Student: What surface does this minibinder cover on its target, a bacterial DUF488 domain-containing protein?

The target sequence is MEEQIELFTIGFTQKNAQKFFETLKKSGVQRVIDTRLNNISQLAGFTKKTDLEYFLKIIGNIEYVHILDLAPTKDILDEYKKNKGDWGVYEKKFLQLLANRKIEKKVSPLLIDGACLLCSEPTPHNCHRRLVAEYLNEKWGNIKICHL

The starting binder is QSPLAEMRRFEDALGEIRRAEGSLADSSNVRVAARLIAGMKSEEYRERVLEMLRDSDEVTFFSREHRLIVVLTREEVDSIARAVEELQ

The two are predicted to dock like this:
Amino acid sequence: MEEQIELFTIGFTQKNAQKFFETLKKSGVQRVIDTRLNNISQLAGFTKKTDLEYFLKIIGNIEYVHILDLAPTKDILDEYKKNKGDWGVYEKKFLQLLANRKIEKKVSPLLIDGACLLCSEPTPHNCHRRLVAEYLNEKWGNIKICHL
Amino acid sequence: QSPLAEMRRFEDALGEIRRAEGSLADSSNVRVAARLIAGMKSEEYRERVLEMLRDSDEVTFFSREHRLIVVLTREEVDSIARAVEELQ
């Protein structure tokens, strides 16, 4: 019997803190999985790791975890910038990175169910969070993906 | 019991051990975890857990009962995998 799990994604740019946290609360998200390579920059504002974890807990009773294996490498990010944002190249390399890392064997379905993948981009179209969600669904086949 | 419920029981046991500051390199804790895996009726989910334990250097689980992220080290992963093999 196949059980469906639900996975959300969110980006924080072009959202103020109120919109960001209210969106997460209304969606029923139970935990945020931070997929960023760098989450400690002061430029992140309310999404700096220590502040974000606190706000998630206090505002929404939402757990937080940073999983570096879901993040791009510095090399992939640097190449993307050098190639003037060629998403096709980025997408191919990042999907290969996920496969080489075997990320589907490093996270449990219960960790993913009710979770929200976090990155910076305002939309999922050109964001690695979408690629992670789609990769896991390709491997498991039972994920309902909801981009917030 | 559904397959996700069996996984939930396993992951909650990991959470209980971690909340008590226990190690999954300790033989009594390892045996609890191994018995829960070996007893899973869902072959699909049992094999998924076993693959996670065999093929990964670090694995992340989530205990819903304890609301706790449980990251298993390679040593802990190897200990549980060996214990499951001994039960079979």

Tutor: It covers a stretch of helix and loop where lysines sit beside a proline and leucines, along with neighboring strands and the acidic N-terminus. All structures and effects here come from computation, not from experiment.

Student: In the binder's third helix, what comes of Y to M at position 45 and M to W at position 52?

Tutor: Y45 grazes target E3, P109 and N142, while M52 rests on target K105, V107 and S108. Predicted affinity falls far below that of the starting design, our baseline. No reliable binding pose emerges. Tryptophan may be too bulky for the methionine's place, but either replacement could be responsible.

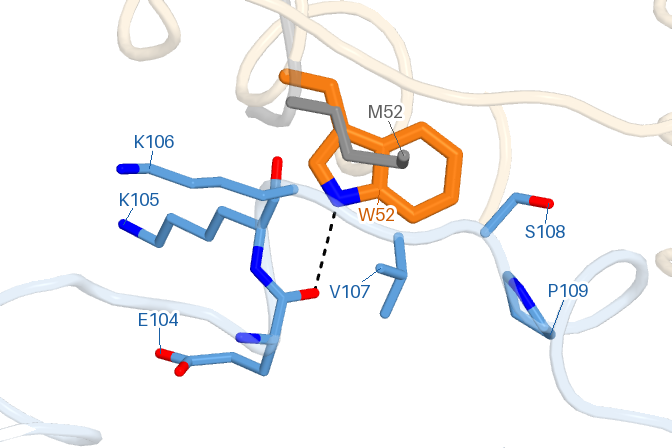
M to W at binder position 52 near target K105, V107 and S108, with the old side chain gray, the new one orange and target residues blue. These views use one predicted model apiece and draw its polar contacts as dashes; the description keeps to bonds found in a majority of the models.

Student: What about L to N at position 4 with R to H at position 67?

Tutor: L4, in the first helix, contacts target E3. R67, on the second strand, forms a salt bridge with target E63 and hydrogen-bonds to the target's N61 backbone. This mutant is a much poorer predicted binder, and its placement is uncertain. Histidine, shorter and mostly neutral, may fail to sustain the bridge.

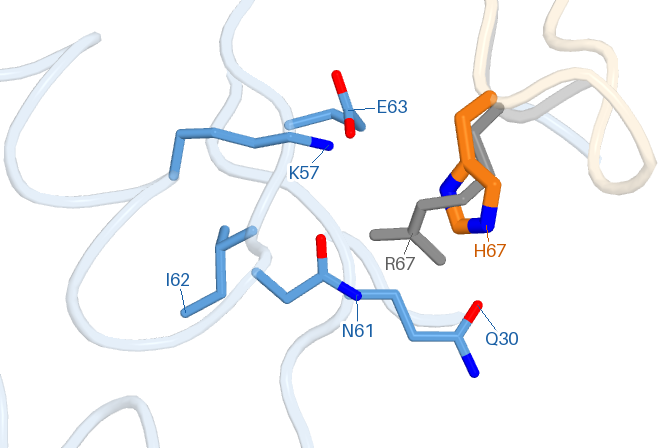
R to H at position 67, overlaid on the baseline pose near target N61 and E63.

Student: And F to I at position 62 with R to E at position 64?

Tutor: F62, on the first strand, lies against target R31, E63 and L111. Loop residue R64 contacts target Q30 and L110 and pairs with target D113. Predicted affinity is about unchanged, so the baseline stays. I62 meets target R31, L110 and L111, while E64 only brushes L110. Relief of repulsion from target R31 may offset the lost salt bridge.

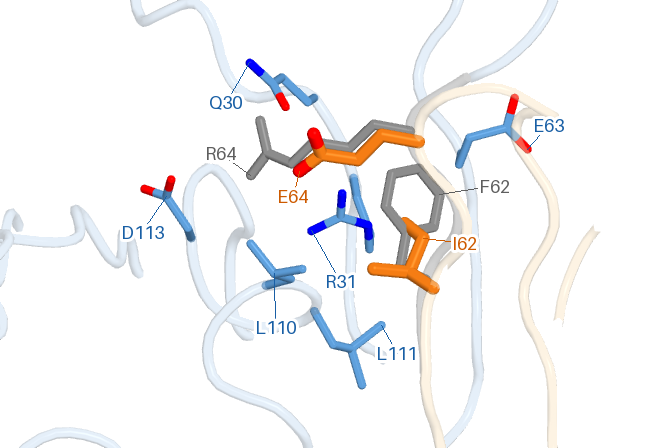
F to I at position 62 and R to E at position 64, with target R31, L110, L111 and D113.

Student: Suppose we combine L to Y at position 4, R to L at position 8, E to R at position 11 and V to W at position 59?

Tutor: L4 touches target E3, R8 skims target L110, E11 hydrogen-bonds to target S108, and V59 leans on target K106. The combination is computed to be strongly unfavorable. Losing the S108 bond might contribute, though there is no dependable structure to show it.

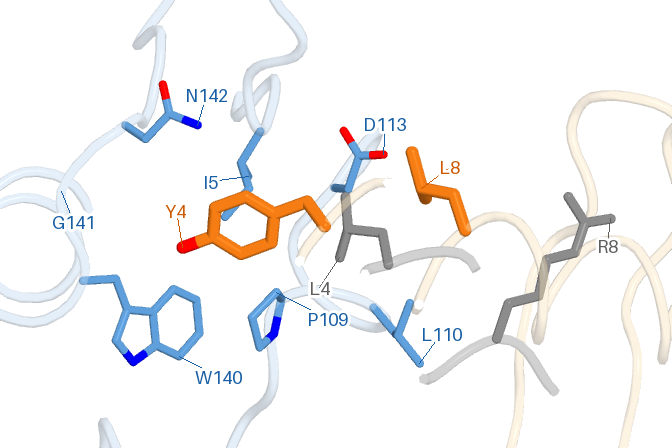
L to Y at position 4 and R to L at position 8, with target P109, L110 and D113.

Student: How about L to K at position 4, E to Q at position 11, F to W at position 61 and F to V at position 62?

Tutor: L4 sits against target E3, E11 and F61 meet target S108, and F62 covers target R31, E63 and L111. Predicted affinity is far lower. The binder cannot be placed with confidence, and no single replacement can be blamed.

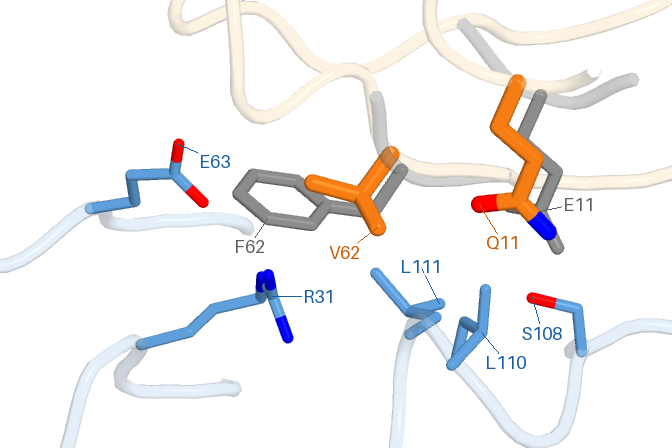
F to V at position 62 and E to Q at position 11, with target R31, S108 and L111.

Student: What of F to Q at position 61 and F to D at position 62?

Tutor: These first-strand rings cover target S108 and the patch around target L111, respectively. Replacing them this way is expected to reduce affinity greatly. No clear pose results, plausibly because polar groups are costly to bury where the rings sit.

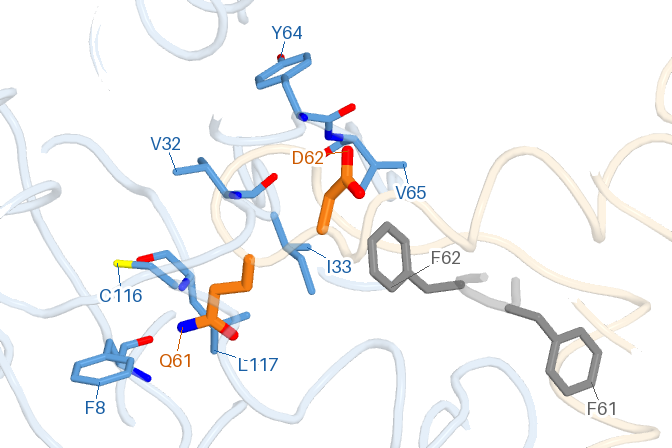
F to D at position 62 and F to Q at position 61, overlaid on the baseline pose with target V32, Y64 and V65.

Student: And V to D at position 59 alongside F to D at position 62?

Tutor: V59 contacts target K106, and F62 the patch of target R31, E63 and L111. Predicted affinity falls sharply, with no trustworthy pose. Despite the positive target residues nearby, this strand seems to need nonpolar packing more than negative charge.

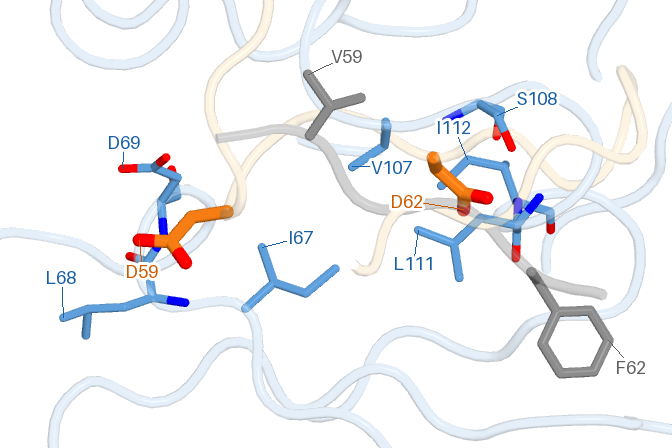
F to D at position 62 and V to D at position 59, overlaid on the baseline pose with target I67, V107 and L111.

Student: What happens with E to L at position 11, Y to P at position 45, V to S at position 59 and F to W at position 61?

Tutor: E11 and F61 touch target S108, Y45 grazes target P109, and V59 meets target K106. This is a far poorer predicted binder, with unresolved contacts. Proline may disrupt the third helix, and leucine's side chain cannot hydrogen-bond.

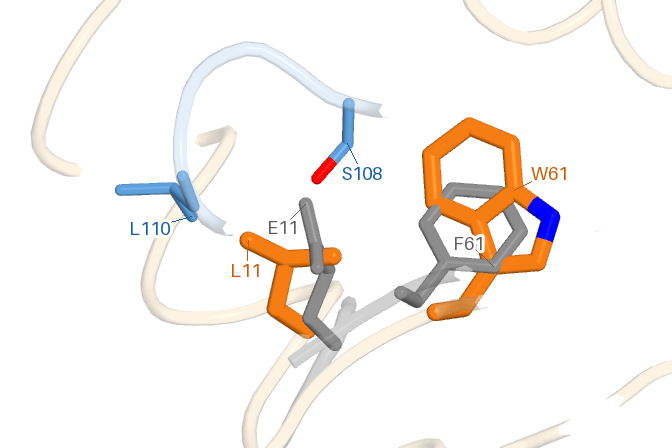
E to L at position 11 and F to W at position 61, overlaid on the baseline pose with target S108 and L110.

Student: How do L to K at position 4 and E to K at position 44 fare?

Tutor: L4 contacts target E3, while E44, in the third helix, has no stable partner. Predicted affinity rises, and this mutant becomes the baseline. K4 forms a salt bridge with target D113 and bonds to the target's Q4 backbone, while K44 bonds to the target's W140 backbone. Positive charge probably suits this acidic region, though the two effects cannot be separated.

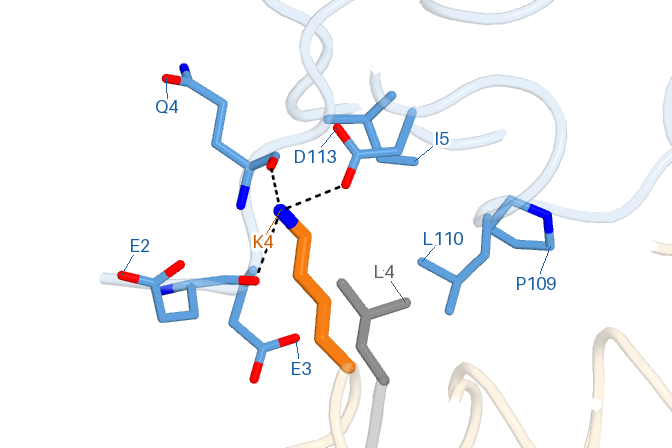
L to K at position 4, with target E3, Q4 and D113.

Student: What about Y to F at position 45, E to Q at position 51, M to Q at position 52 and I to E at position 69?

Tutor: Y45 now rests on target P109, E51 skims target K105, M52 spans target K105, V107 and S108, and I69 meets target V65. The set is computed to be highly unfavorable and yields no convincing pose. Making the packing residues at 52 and 69 polar is a plausible cause.

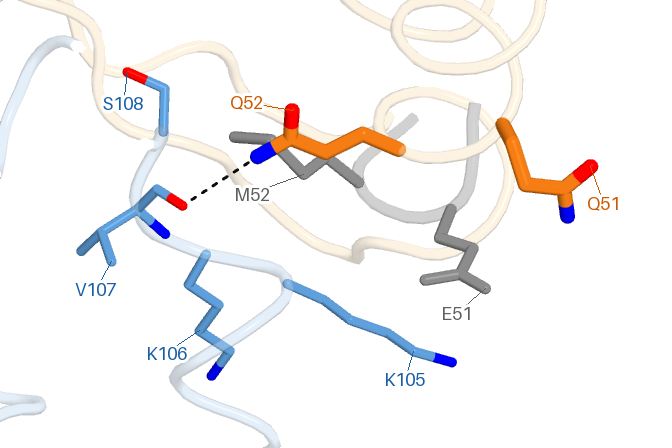
M to Q at position 52 and E to Q at position 51, with target K105 through S108.

Student: And M to S at position 7 with Y to M at position 45?

Tutor: M7 lies on target L110, and Y45 on target P109. Predicted affinity is much lower. The arrangement is uncertain, but the smaller side chains may leave that hydrophobic pair poorly covered.

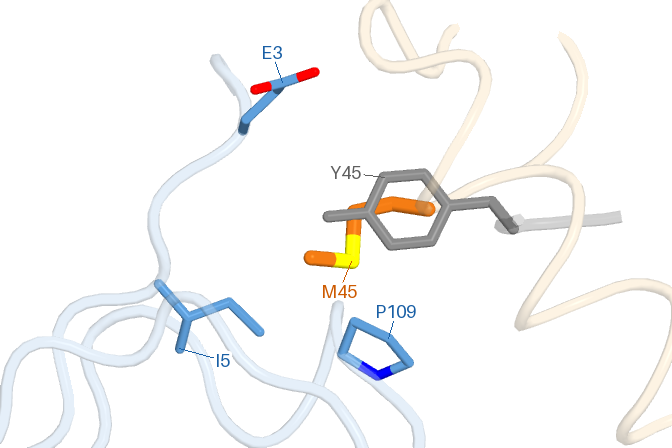
Y to M at position 45, with target E3, I5 and P109.

Student: Consider P to A at position 3, K to R at position 4, R to K at position 8 and K to T at position 44.

Tutor: P3 and K4 touch target E3, K4 also pairs with target D113, R8 meets target L110, and K44 bonds to target W140. These replacements are expected to reduce affinity. R4 bridges target E3 and D113, but A3 and T44 lose steady contact and K8 hardly reaches L110. Those losses may outweigh the added bridge.

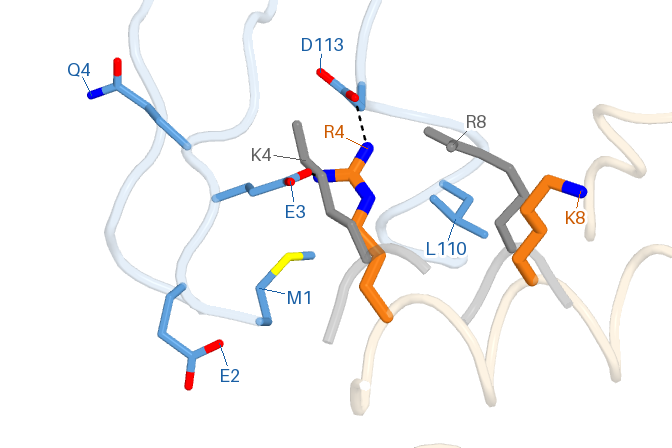
K to R at position 4 and R to K at position 8, with target E3, L110 and D113.

Student: What follows from M to D at position 7 and T to W at position 60?

Tutor: M7 covers target L110. T60, on the first strand, touches target L111 and makes backbone hydrogen bonds with target K106 and S108. Predicted affinity falls steeply, leaving no credible pose. Aspartate may be ill suited beside leucine, or tryptophan may crowd the paired backbones.

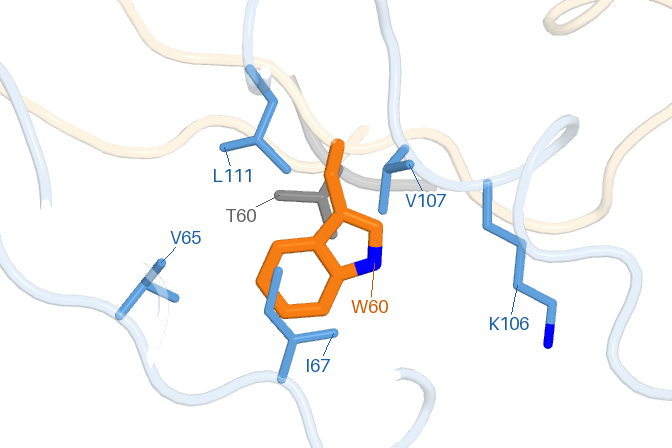
T to W at position 60, with target I67, K106 and L111.

Student: How about R to I at position 48, V to A at position 59, T to I at position 60 and F to V at position 62?

Tutor: R48 lies on target P109 and W140, V59 now just skims target K105 and K106, and both T60 and F62 touch target L111. This mutant is a far better predicted binder and becomes the baseline. I48 keeps the same partners, and A59 remains peripheral. I60 retains the backbone bonds and adds target I67, while V62 meets target R31, L110 and L111. Isoleucine and valine favor strands and probably fit this nonpolar patch well, though no replacement is isolated. V62 also appears in an earlier unfavorable mutant, so its company matters.

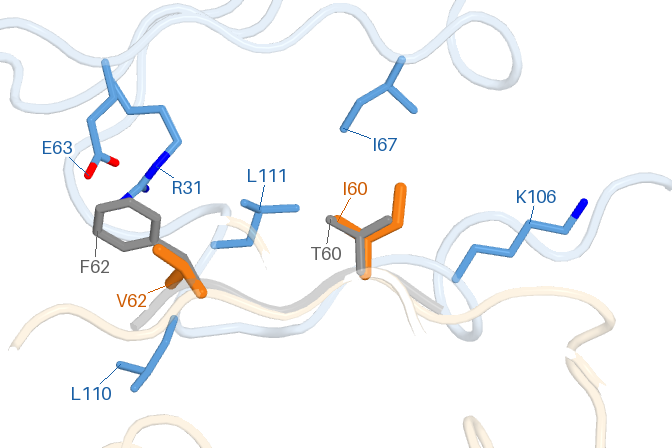
T to I at position 60 and F to V at position 62, with target R31, I67, L110 and L111.

Student: What of K to L at position 4 with V to A at position 77?

Tutor: K4 contacts target E3, Q4, L110 and D113, whereas V77, in the fourth helix, has no lasting contact. Predicted affinity is higher, and both replacements enter the baseline. L4 nestles against target E3, P109 and D113, and binder M7 regains target P109. A77 stays out of contact. Nonpolar packing may repay the lost salt bridge, although an indirect effect of alanine is possible.

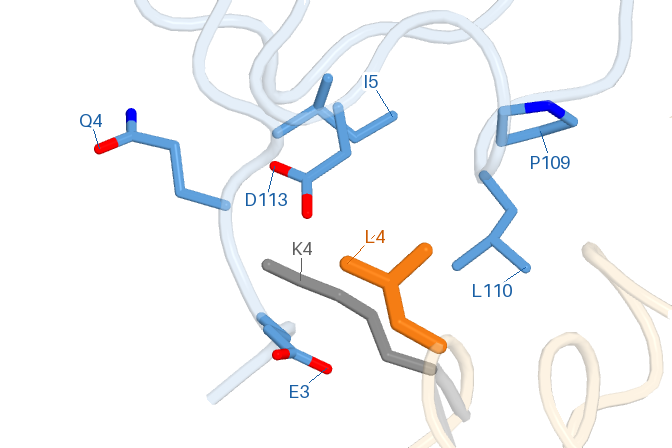
K to L at position 4, with target E3, P109 and D113.

Student: And E to M at position 11 with D to W at position 55?

Tutor: E11 hydrogen-bonds to target S108, and D55, in the third helix, forms a salt bridge with target K105. The pair is computed to be very unfavorable, with no well-defined pose. Neither new side chain can reproduce those acidic interactions, which may be why.

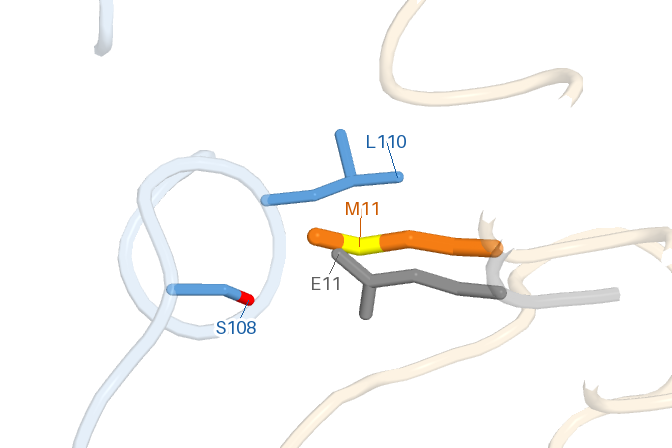
E to M at position 11, with target S108 and L110.

Student: What about L to R at position 4 and A to Q at position 77?

Tutor: L4 rests against target E3, P109 and D113, and A77 has no regular partner. Predicted affinity falls. R4 gains salt bridges to target E3 and D113 but leaves P109, binder I48 loses target W140, and Q77 adds no contact. Packing may be worth more here than extra charge pairs.

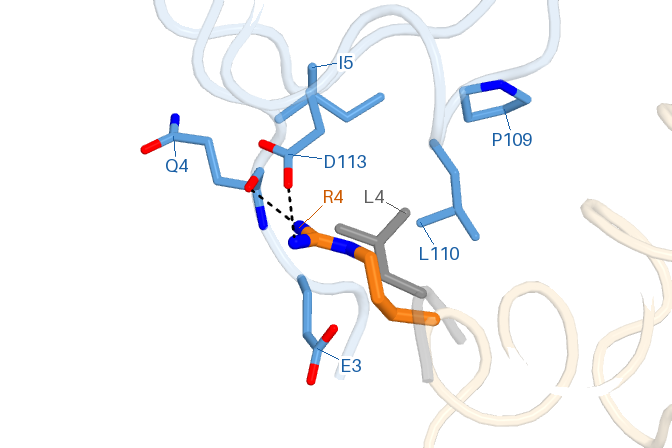
L to R at position 4, with target E3, P109 and D113.

Student: How do E to Y at position 51 and D to P at position 55 fare?

Tutor: Both original residues touch target K105, with D55 supplying the salt bridge. This mutant is expected to reduce affinity substantially. Y51 lies against target K105 and K106, but P55 makes no steady contact and binder I60 loses target I67. The missing bridge and proline's strain on the helix are likely contributors.

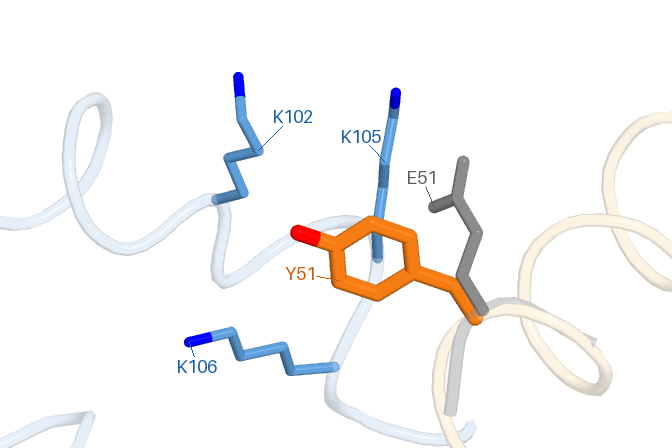
E to Y at position 51, with the baseline overlaid on the mutant's pose near target K102, K105 and K106.

Student: Which design is best overall?

Tutor: It is the baseline carrying K44, I48, A59, I60, V62 and A77, with position 4 back at leucine. Its predicted affinity is far higher than the start's, and its interface is modelled with confidence.

Its sequence is QSPLAEMRRFEDALGEIRRAEGSLADSSNVRVAARLIAGMKSEKYREIVLEMLRDSDEAIFVSREHRLIVVLTREEADSIARAVEELQ

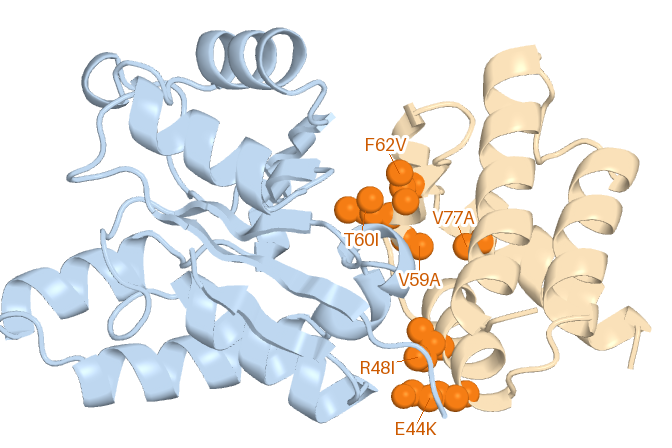
The whole final complex, with the target pale blue, the binder pale orange and side chains that differ from the start as orange spheres.

Student: So what does this target want from a binder?

Tutor: The predictions favor a strand whose backbone pairs with target K106 and S108, with branched nonpolar residues at binder positions 60 and 62 covering target I67, L110 and L111. Binder L4, M7, Y45 and I48 supply hydrophobic cover around target P109, and M52 and F61 do so at target S108.

Around that core, they favor keeping binder E11 for target S108, D55 for target K105, R67 for target E63, and K44 for target E2 and the W140 backbone. They disfavor polar or acidic residues at the packing positions, tryptophan in the core, and proline in the third helix. Since the replacements all come in groups, these preferences for individual positions remain inferences.